Substitutions in a nanobody against a K Homology domain protein

The target was a K Homology domain-containing protein from Candidatus Altarchaeales, possibly just one domain of it: MLPICNICAKTKVLCASCETKLKNEEISELDVKIAQMMYDFGKGEFGFEKAVDVGDFVVVLTQKEDIGKIIGPGGENLRKMEESVGTHIKIMGASSAEEMIYTLIFPANIVSTSRLYLADGRVIKKITINKNDVDKLKMDLHSIKKIVSNLLHTDVEIVVG

The starting binder was a nanobody, numbered here sequentially rather than by an antibody scheme: QVQLVESGGGLVQPGGSLRLSCAASGFTFSDYDMNWVRQPPGKGLEWVSGISPNSQFITYADSVEGRFTIIRDNDKKMVYLQMTSLKTEDTAVYYCARYDFPFYSRDGYHEGQGTQVTVSS

Modelled complex:
Amino acid sequence: MLPICNICAKTKVLCASCETKLKNEEISELDVKIAQMMYDFGKGEFGFEKAVDVGDFVVVLTQKEDIGKIIGPGGENLRKMEESVGTHIKIMGASSAEEMIYTLIFPANIVSTSRLYLADGRVIKKITINKNDVDKLKMDLHSIKKIVSNLLHTDVEIVVG
Amino acid sequence: QVQLVESGGGLVQPGGSLRLSCAASGFTFSDYDMNWVRQPPGKGLEWVSGISPNSQFITYADSVEGRFTIIRDNDKKMVYLQMTSLKTEDTAVYYCARYDFPFYSRDGYHEGQGTQVTVSS
């Protein structure tokens, strides 16, 4: 399922409902752009949940069943989207928060996790990783935090333990 | 050179069982998510199951959940698919697949030559 309706994806013009989602930041300009391109490939038969730009690349969160469809034969679909967006696009399969965090910090080992309740009512997830694993991370901590914040709706604090 | 070699396919009756095997070489096997995908006759590829490097996270397509079990052995560099309660719609060529990890990207997809599973009366 796309984050905008199929008619909006097809026509490249947002209806009032989708415009409202964009205005309310329920979807982003990036989500709209990717949805419109993805409709050209799949005609609404597959989709994605959300995209997040981490600077060096864009992450697209989708159901595991749709990953291969988004990539397309020989990577052709993904290549065309990357050309239009102007940066690399990487696909992440939707799963539990625990699995997604494991995936993002791999191969680092988690020493502990805990919750912190802030005075403003926010809940922060504190993840302590083994200090010997920090150099093994496949992306910087800022990018990991941004992906988790945008996709899990949880601020993440990663500390070295 | 990444190499994935599937085996264990065959002809079975509905309700039957098969165990597929995949031997991996040419990469650090324990660093990657491993997957099974399949191609039914006249259709595109569909994802079947995935397993994380440490086997802690295992996922299945809705159509096979409860019937199929994915297992990996990092010491032997093997991944298996135990299939039970097979249905005619499970007829497909089954591929062992590796993507880039932690993300799936254009250039990181690898699969073997596949093994045929035919479920027929």
């Amino acid at each position: 399922m796309l984050p905008i309706c199929n008619i909006c994806a097809k026509t490249k013009v947002l209806c009032a409902s989708c415009e409202t989602k964009l205005k309310n930041e329920e979807i982003s300009e990036l989500d709209v752009k990717i949805a419109q391109m993805m409709y050209d490939f799949g005609k609404g038969e597959f989709g994605f949940e959300k995209a997040v730009d981490v600077g060096d690349f864009v992450v697209v969160l989708t159901q595991k069943e749709d990953i291969g469809k988004i990539i397309g034969p020989g990577g052709e679909n993904l290549r065309k989207m990357e050309e239009s967006v102007g940066t690399h696009i990487k696909i992440m399969g939707a799963s539990s928060a625990e699995e997604m965090i494991y995936t993002l910090i791999f191969p680092a080992n988690i020493v502990s996790t805990s919750r912190l309740y802030l005075a403003d009512g926010r809940v922060i997830k504190k993840i302590t990783i083994n200090k010997n694993d920090v150099d093994k991370l496949k992306m910087d901590l800022h990018s990991i935090k941004k992906i988790v914040s945008n996709l899990l709706h949880t601020d993440v604090e990663i500390v070295v333990g | 050179q990444v190499q994935l070699v599937e085996s264990g396919g065959g002809l079975v009756q509905p309700g039957g069982s098969l165990r597929l095997s995949c031997a991996a070489s040419g990469f650090t096997f324990s660093d990657y998510d491993m997957n099974w995908v399949r191609q039914p006759p006249g259709k595109g590829l569909e994802w079947v199951s995935g397993i994380s490097p440490n086997s802690q996270f295992i996922t299945y397509a809705d159509s096979v959940e409860g019937r199929f079990t994915i297992i990996r052995d990092n010491d032997k560099k093997m991944v298996y698919l135990q299939m039970t309660s097979l249905k005619t719609e499970d007829t497909a060529v089954y591929y062992c697949a590796r993507y880039d990890f932690p993300f799936y990207s254009r250039d990181g997809y690898h699969e073997g030559q596949g093994t045929q599973v035919t479920v027929s009366s």

On one side of the site, binder residues 52 to 57 met the target helix bearing E98, E99 and Y102. Binder loop residues 101 to 106 crossed the middle, placing F103 in a largely nonpolar pocket that included target V59, M92 and M139. Binder W47 and T59 met target K64.

All structures and binding changes here were computed, not measured. Each round was built on, and compared with, the best design so far, called the reference.

In round 1, D31→F + F101→V was predicted to be very harmful to binding. Binder F101 had rested on target T103 and F106, whereas D31 only grazed F106. The variant could not be placed reliably. Losing the aromatic ring is a plausible cause, but neither substitution was tested alone.

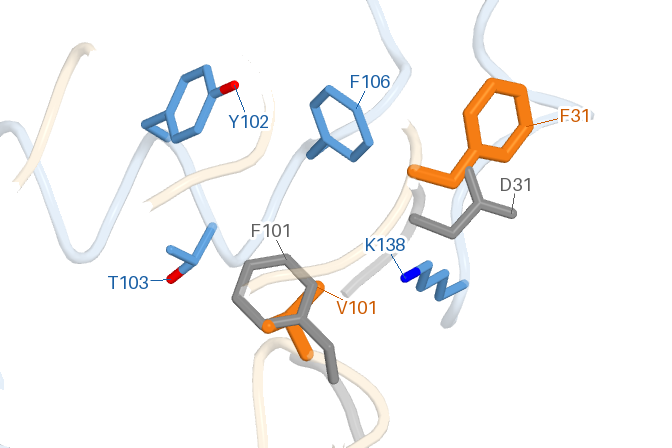
F101→V + D31→F near target Y102, T103, F106 and K138, with old side chains gray, new ones orange and target residues blue. Each close-up shows one of several predicted models, with close polar atoms joined by dashes; the discussion ignores those that don't recur across predictions.

Round 2 concerned D31→E + P102→M, and predicted binding worsened sharply. Binder P102 had sat against target T103 and K138, and no dependable pose remained. Since the substitution at 31 was conservative and peripheral, suspicion falls on the loss of proline, which restricts a loop's backbone.

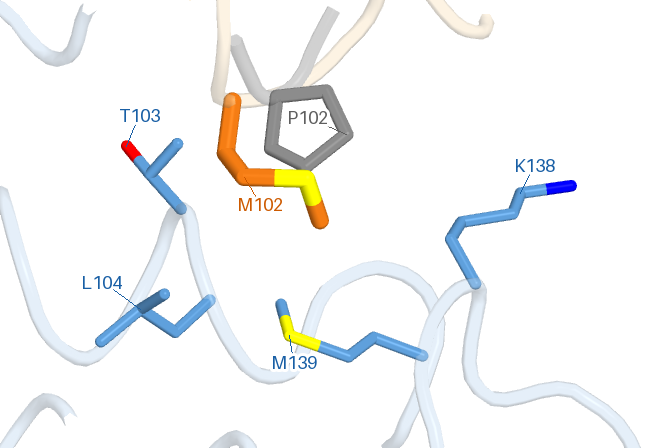
P102→M beside target T103, L104, K138 and M139.

In round 3, the expectation was that S52→V + S105→T strengthened binding, and this became the reference. Binder V52 kept serine's contact with target Y102 and added E99. Binder T105 lay against target K90, where serine had only brushed I71 and L78, and binder F103 gained target I147. Slightly larger side chains may have filled spare room.

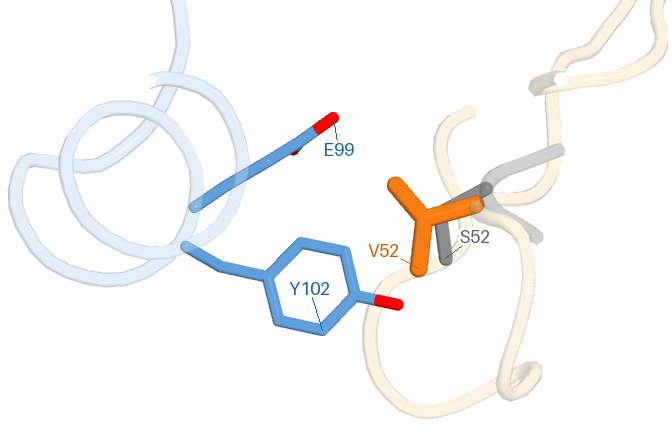
S52→V with target E99 and Y102.

For this binder, P102→Q in round 4 greatly hindered modelled binding. Glutamine kept the contacts with target T103 and K138 and even added a hydrogen bond to the backbone of target L104. The contacts therefore do not explain the loss; proline's effect on loop shape might.

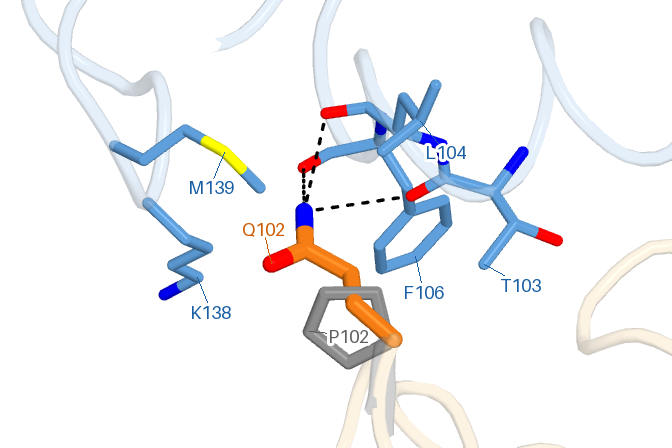
P102→Q among target T103, L104, F106, K138 and M139.

In round 5, S30→D + F101→T was harmful to predicted binding. Binder position 30 skimmed target F106 before and after. Binder T101 made a backbone hydrogen bond to target K138 but gave up the ring's packing on T103 and F106, probably a poor exchange. Elsewhere, binder P102 gained target L104 and M139, while binder R106 lost target L78.

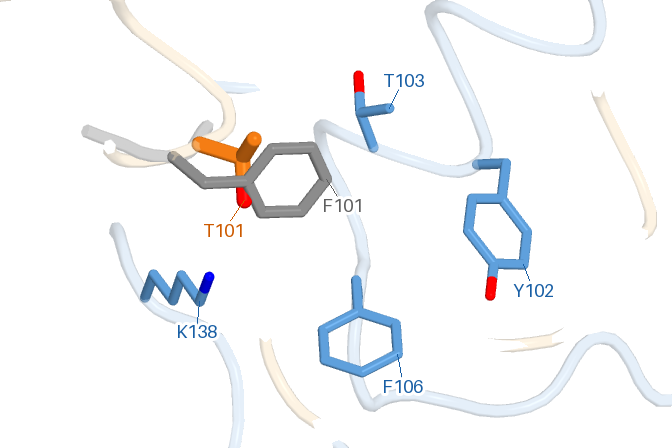
F101→T near target Y102, T103, F106 and K138.

Round 6 brought S30→F + F57→N, and computed binding fell steeply. Binder F57 had covered target E98, E99 and Y102, while binder S30 hardly reached the target. No reliable pose emerged, perhaps because a small polar amide could not replace a broad ring against that helix.

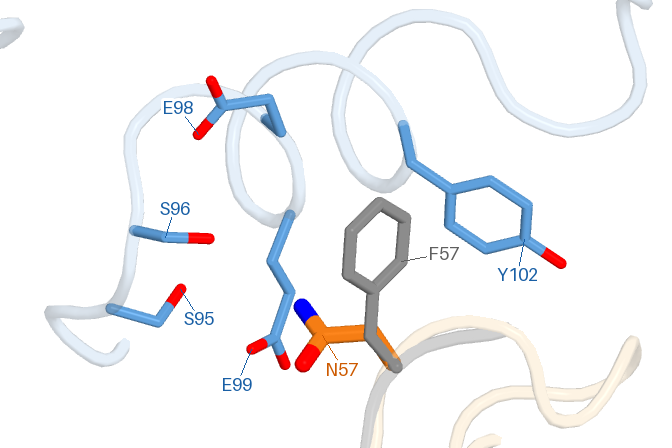
F57→N, laid onto the earlier design's pose, near target E98, E99 and Y102.

The prediction in round 7 was that F103→M strengthened binding, and it was carried forward. Methionine retained target V59, K90, M92 and M139 but lost the ring's contacts with target F57, L104 and I147. Contacts alone do not account for the gain, though a flexible nonpolar chain may fit this pocket more comfortably than a rigid ring.

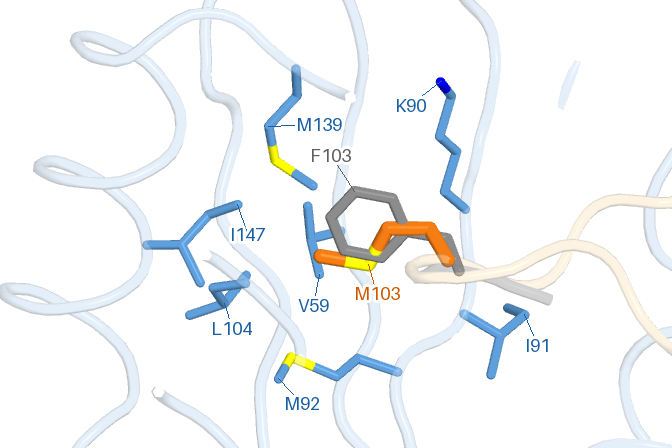
F103→M among target V59, K90, M92, L104, M139 and I147.

In round 8, T105→S was roughly neutral for modelled binding, so the reference kept T105. Serine left target K90 and again just brushed target I71 and L78. That this reversal mattered so little suggests that V52 supplied most of the gain in round 3.

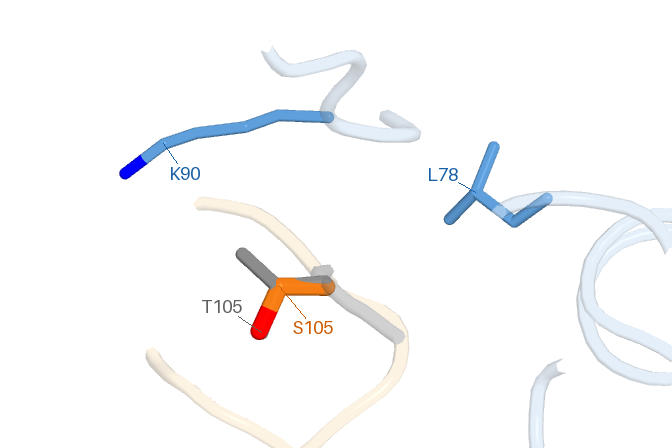
T105→S with target L78 and K90.

For predicted binding, S30→N + V52→I in round 9 was very harmful. Binder position 30 stayed marginal, while I52 kept target Y102 but lost E99. Binder P53 lost its packing on target Y102, binder N54 its backbone hydrogen bond to the same residue, and binder Y99 its contact with target I71. Isoleucine's extra carbon may have pushed its neighbors off the helix.

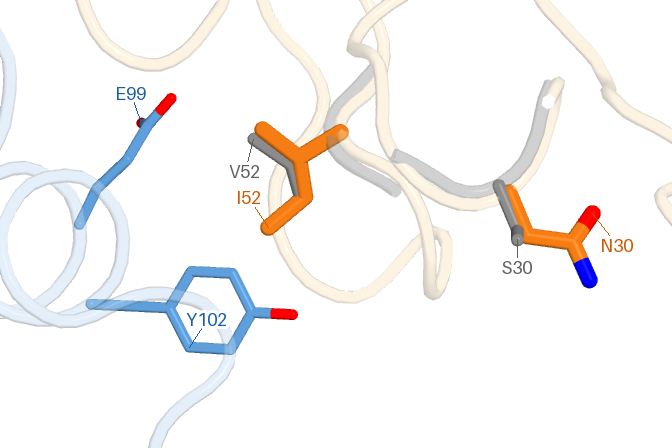
V52→I + S30→N, shown with target E99 and Y102.

Round 10 concerned F57→H + T59→S, and expected binding worsened greatly. Binder T59 had touched and hydrogen-bonded to target K64, and binder F57 had lain across target E98, E99 and Y102. Both substitutions reduced nonpolar surface, but without a trustworthy pose their effects could not be traced.

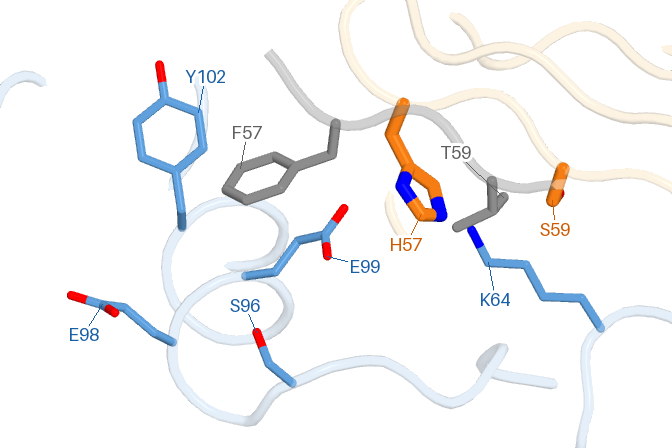
F57→H + T59→S near target K64, E98, E99 and Y102.

In round 11, the prediction was that M103→L + R106→W strengthened binding, and both entered the reference. Leucine kept methionine's pocket contacts and regained the target's F57. Tryptophan, like arginine, lay against target G75, L78 and R79, and replaced the salt bridge to target E82 with a hydrogen bond. Binder Y99 gained target I67, although binder D62 came close to the similarly charged target E65. Better nonpolar packing at either substituted position could explain the gain.

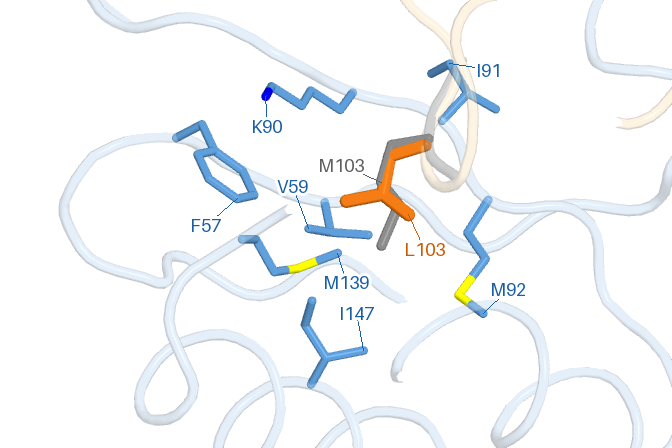
M103→L among target F57, V59, K90, M92 and M139.

In round 12, F57→S + Y104→V severely hindered computed binding, leaving no convincing pose. Binder Y104 had contacted target I67 and I91, pairing its backbone with that of I91. Valine can make the same backbone bond but has less reach, and serine removed the binder's ring at 57, so either could have been responsible.

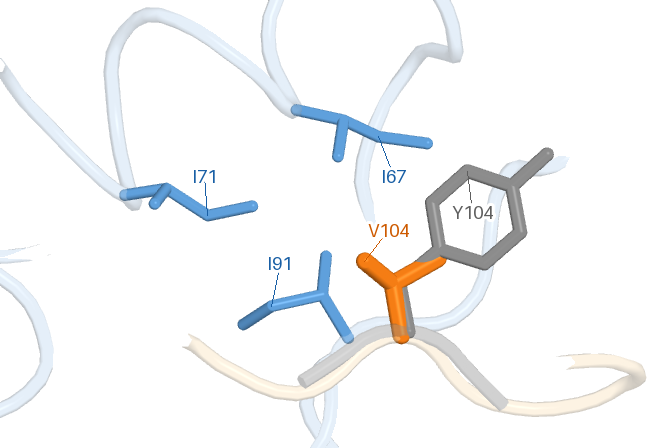
Y104→V beside target I67, I71 and I91.

In round 13, F57→Q + P102→R was very harmful to predicted binding, and the binder's placement was uncertain. The pair removed both the ring against target Y102 and the proline against target T103 and K138. Arginine might also have been repelled by that lysine.

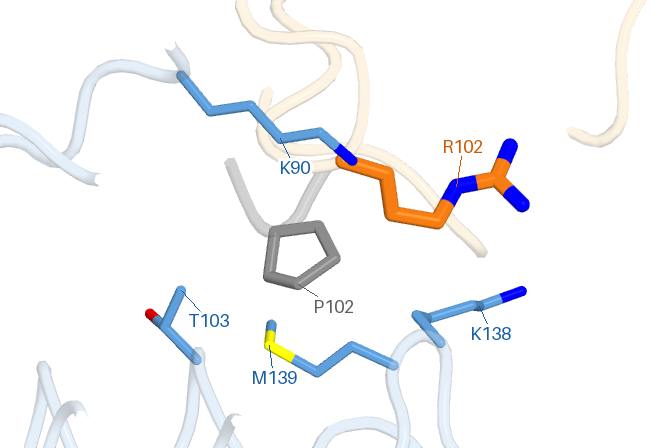
P102→R, laid onto the earlier design's pose, near target K90, T103, K138 and M139.

Round 14 brought D31→Y + V52→F, and modelled binding became much worse. Binder position 31, formerly peripheral, gained a backbone hydrogen bond to target K138, as did binder F101. Binder F52 added target T103 to valine's contacts. Yet binder P53 and N54 lost their packing on target Y102, and N54 its backbone hydrogen bond. The resemblance to round 9 suggests crowding at 52.

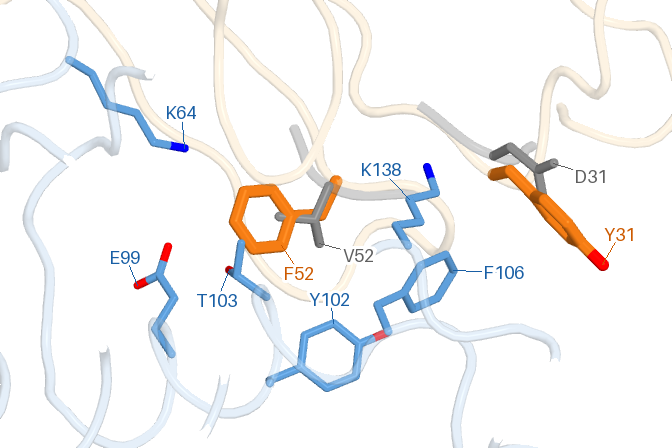
V52→F + D31→Y near target E99, Y102, T103, F106 and K138.

The expectation in round 15 was that P102→F + T105→S greatly weakened binding. The pose shifted, with binder F102 meeting target K90 and M139 instead of T103 and K138, and binder S105 leaving K90. Binder Y99, F101 and L103 lost target I71, F106 and F57, respectively. Because T105→S had been about neutral alone, replacing proline was the likelier cause.

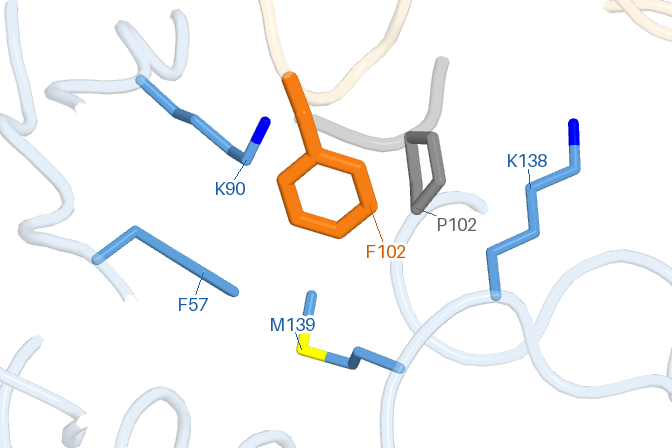
P102→F, with the old binder laid onto the new pose, near target F57, K90, K138 and M139.

For this binder, N54→I + F101→W in round 16 strongly hindered predicted binding. Binder W101 kept target T103 and F106 and added Y102 and K138. Binder I54, however, touched target F106 in place of asparagine's packing and hydrogen bonds with target Y102, which binder P53 also left. The larger ring apparently could not make up for those losses, and may have contributed to them.

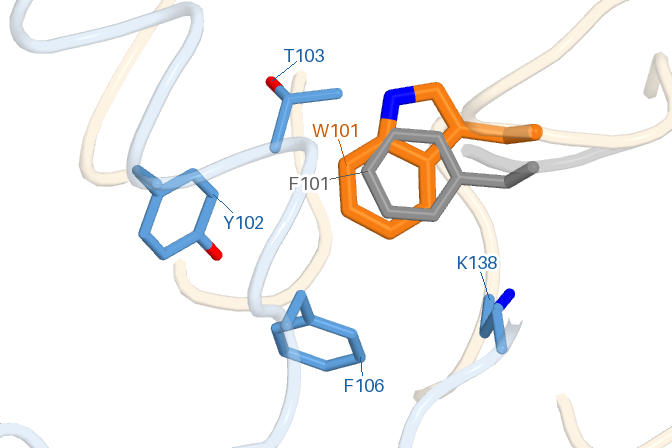
F101→W among target Y102, T103, F106 and K138.

In round 17, P102→L + Y104→F was very harmful to computed binding. Binder F104 kept tyrosine's contacts and added target I71. Binder L102 left target K138 and reached G93, E99 and M100 as the pose moved. Despite a new salt bridge from binder D100 to target K138, binder V52, P53 and N54 each lost an interaction with the target helix, plausibly because the altered loop repositioned the nanobody.

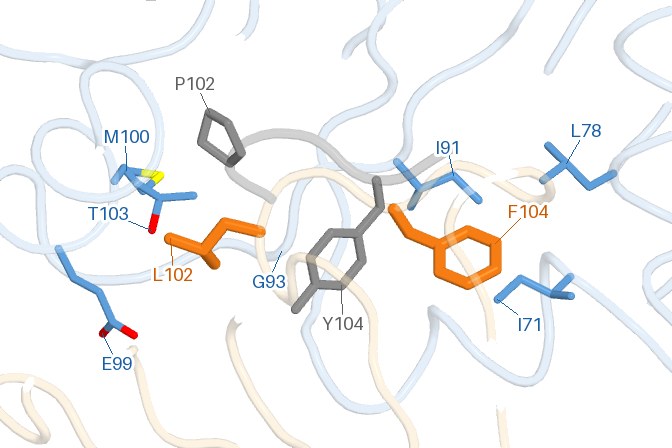
P102→L + Y104→F, with the old binder laid onto the new pose, near target I71, I91, G93, E99, M100 and T103.

Round 18 concerned F57→K alone, and predicted binding worsened drastically, with no credible pose. Lysine might seem suited to the acidic target E98 and E99, but the result suggests that the ring's flat surface against them and target Y102 mattered more than complementary charge. That fits every other replacement of binder F57.

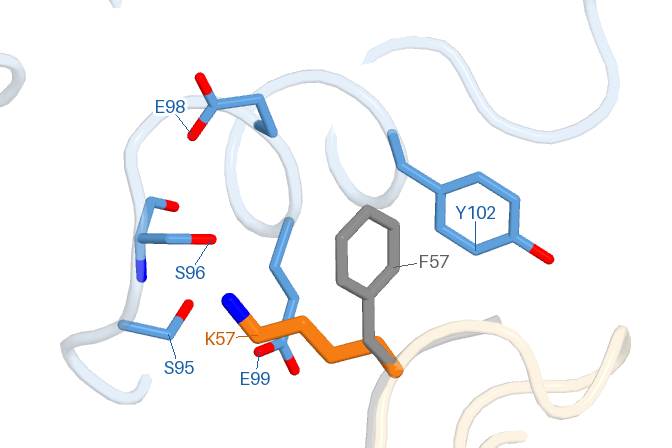
F57→K, laid onto the earlier design's pose, near target E98, E99 and Y102.

The best design overall came from round 11 and carried S52→V + F103→L + S105→T + R106→W. Its interface was modelled with confidence, and it was predicted to bind far better than the start.

Its sequence was: QVQLVESGGGLVQPGGSLRLSCAASGFTFSDYDMNWVRQPPGKGLEWVSGIVPNSQFITYADSVEGRFTIIRDNDKKMVYLQMTSLKTEDTAVYYCARYDFPLYTWDGYHEGQGTQVTVSS

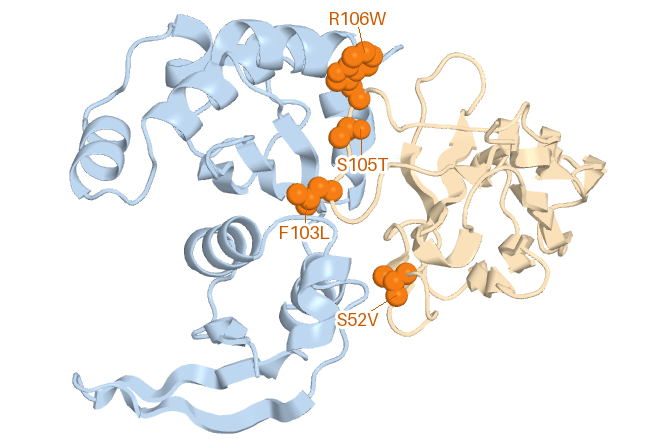
The final complex, with the target pale blue, the binder pale orange and side chains that differ from the start as orange spheres.

The predictions favor a binder that holds the helix around target Y102 with a compact valine at 52, proline at 53, a hydrogen-bonding asparagine at 54 and phenylalanine at 57. In the binder's long loop they favor keeping F101, P102 and the backbone pairing of Y104 with target I91, with leucine or methionine at 103 in the nonpolar pocket. Binder position 105 accepts serine or threonine, and tryptophan appears to suit 106, beside target L78 and E82, though it was only tried together with L103.

The clearest things to avoid are polar or charged residues at binder position 57 and replacement of P102, each supported by a single substitution as well as pairs. Side chains larger than valine at 52 and replacements of F101 also look unfavorable, on paired evidence only. Throughout, added contacts did not improve predicted binding when the binder's hold on target Y102 loosened.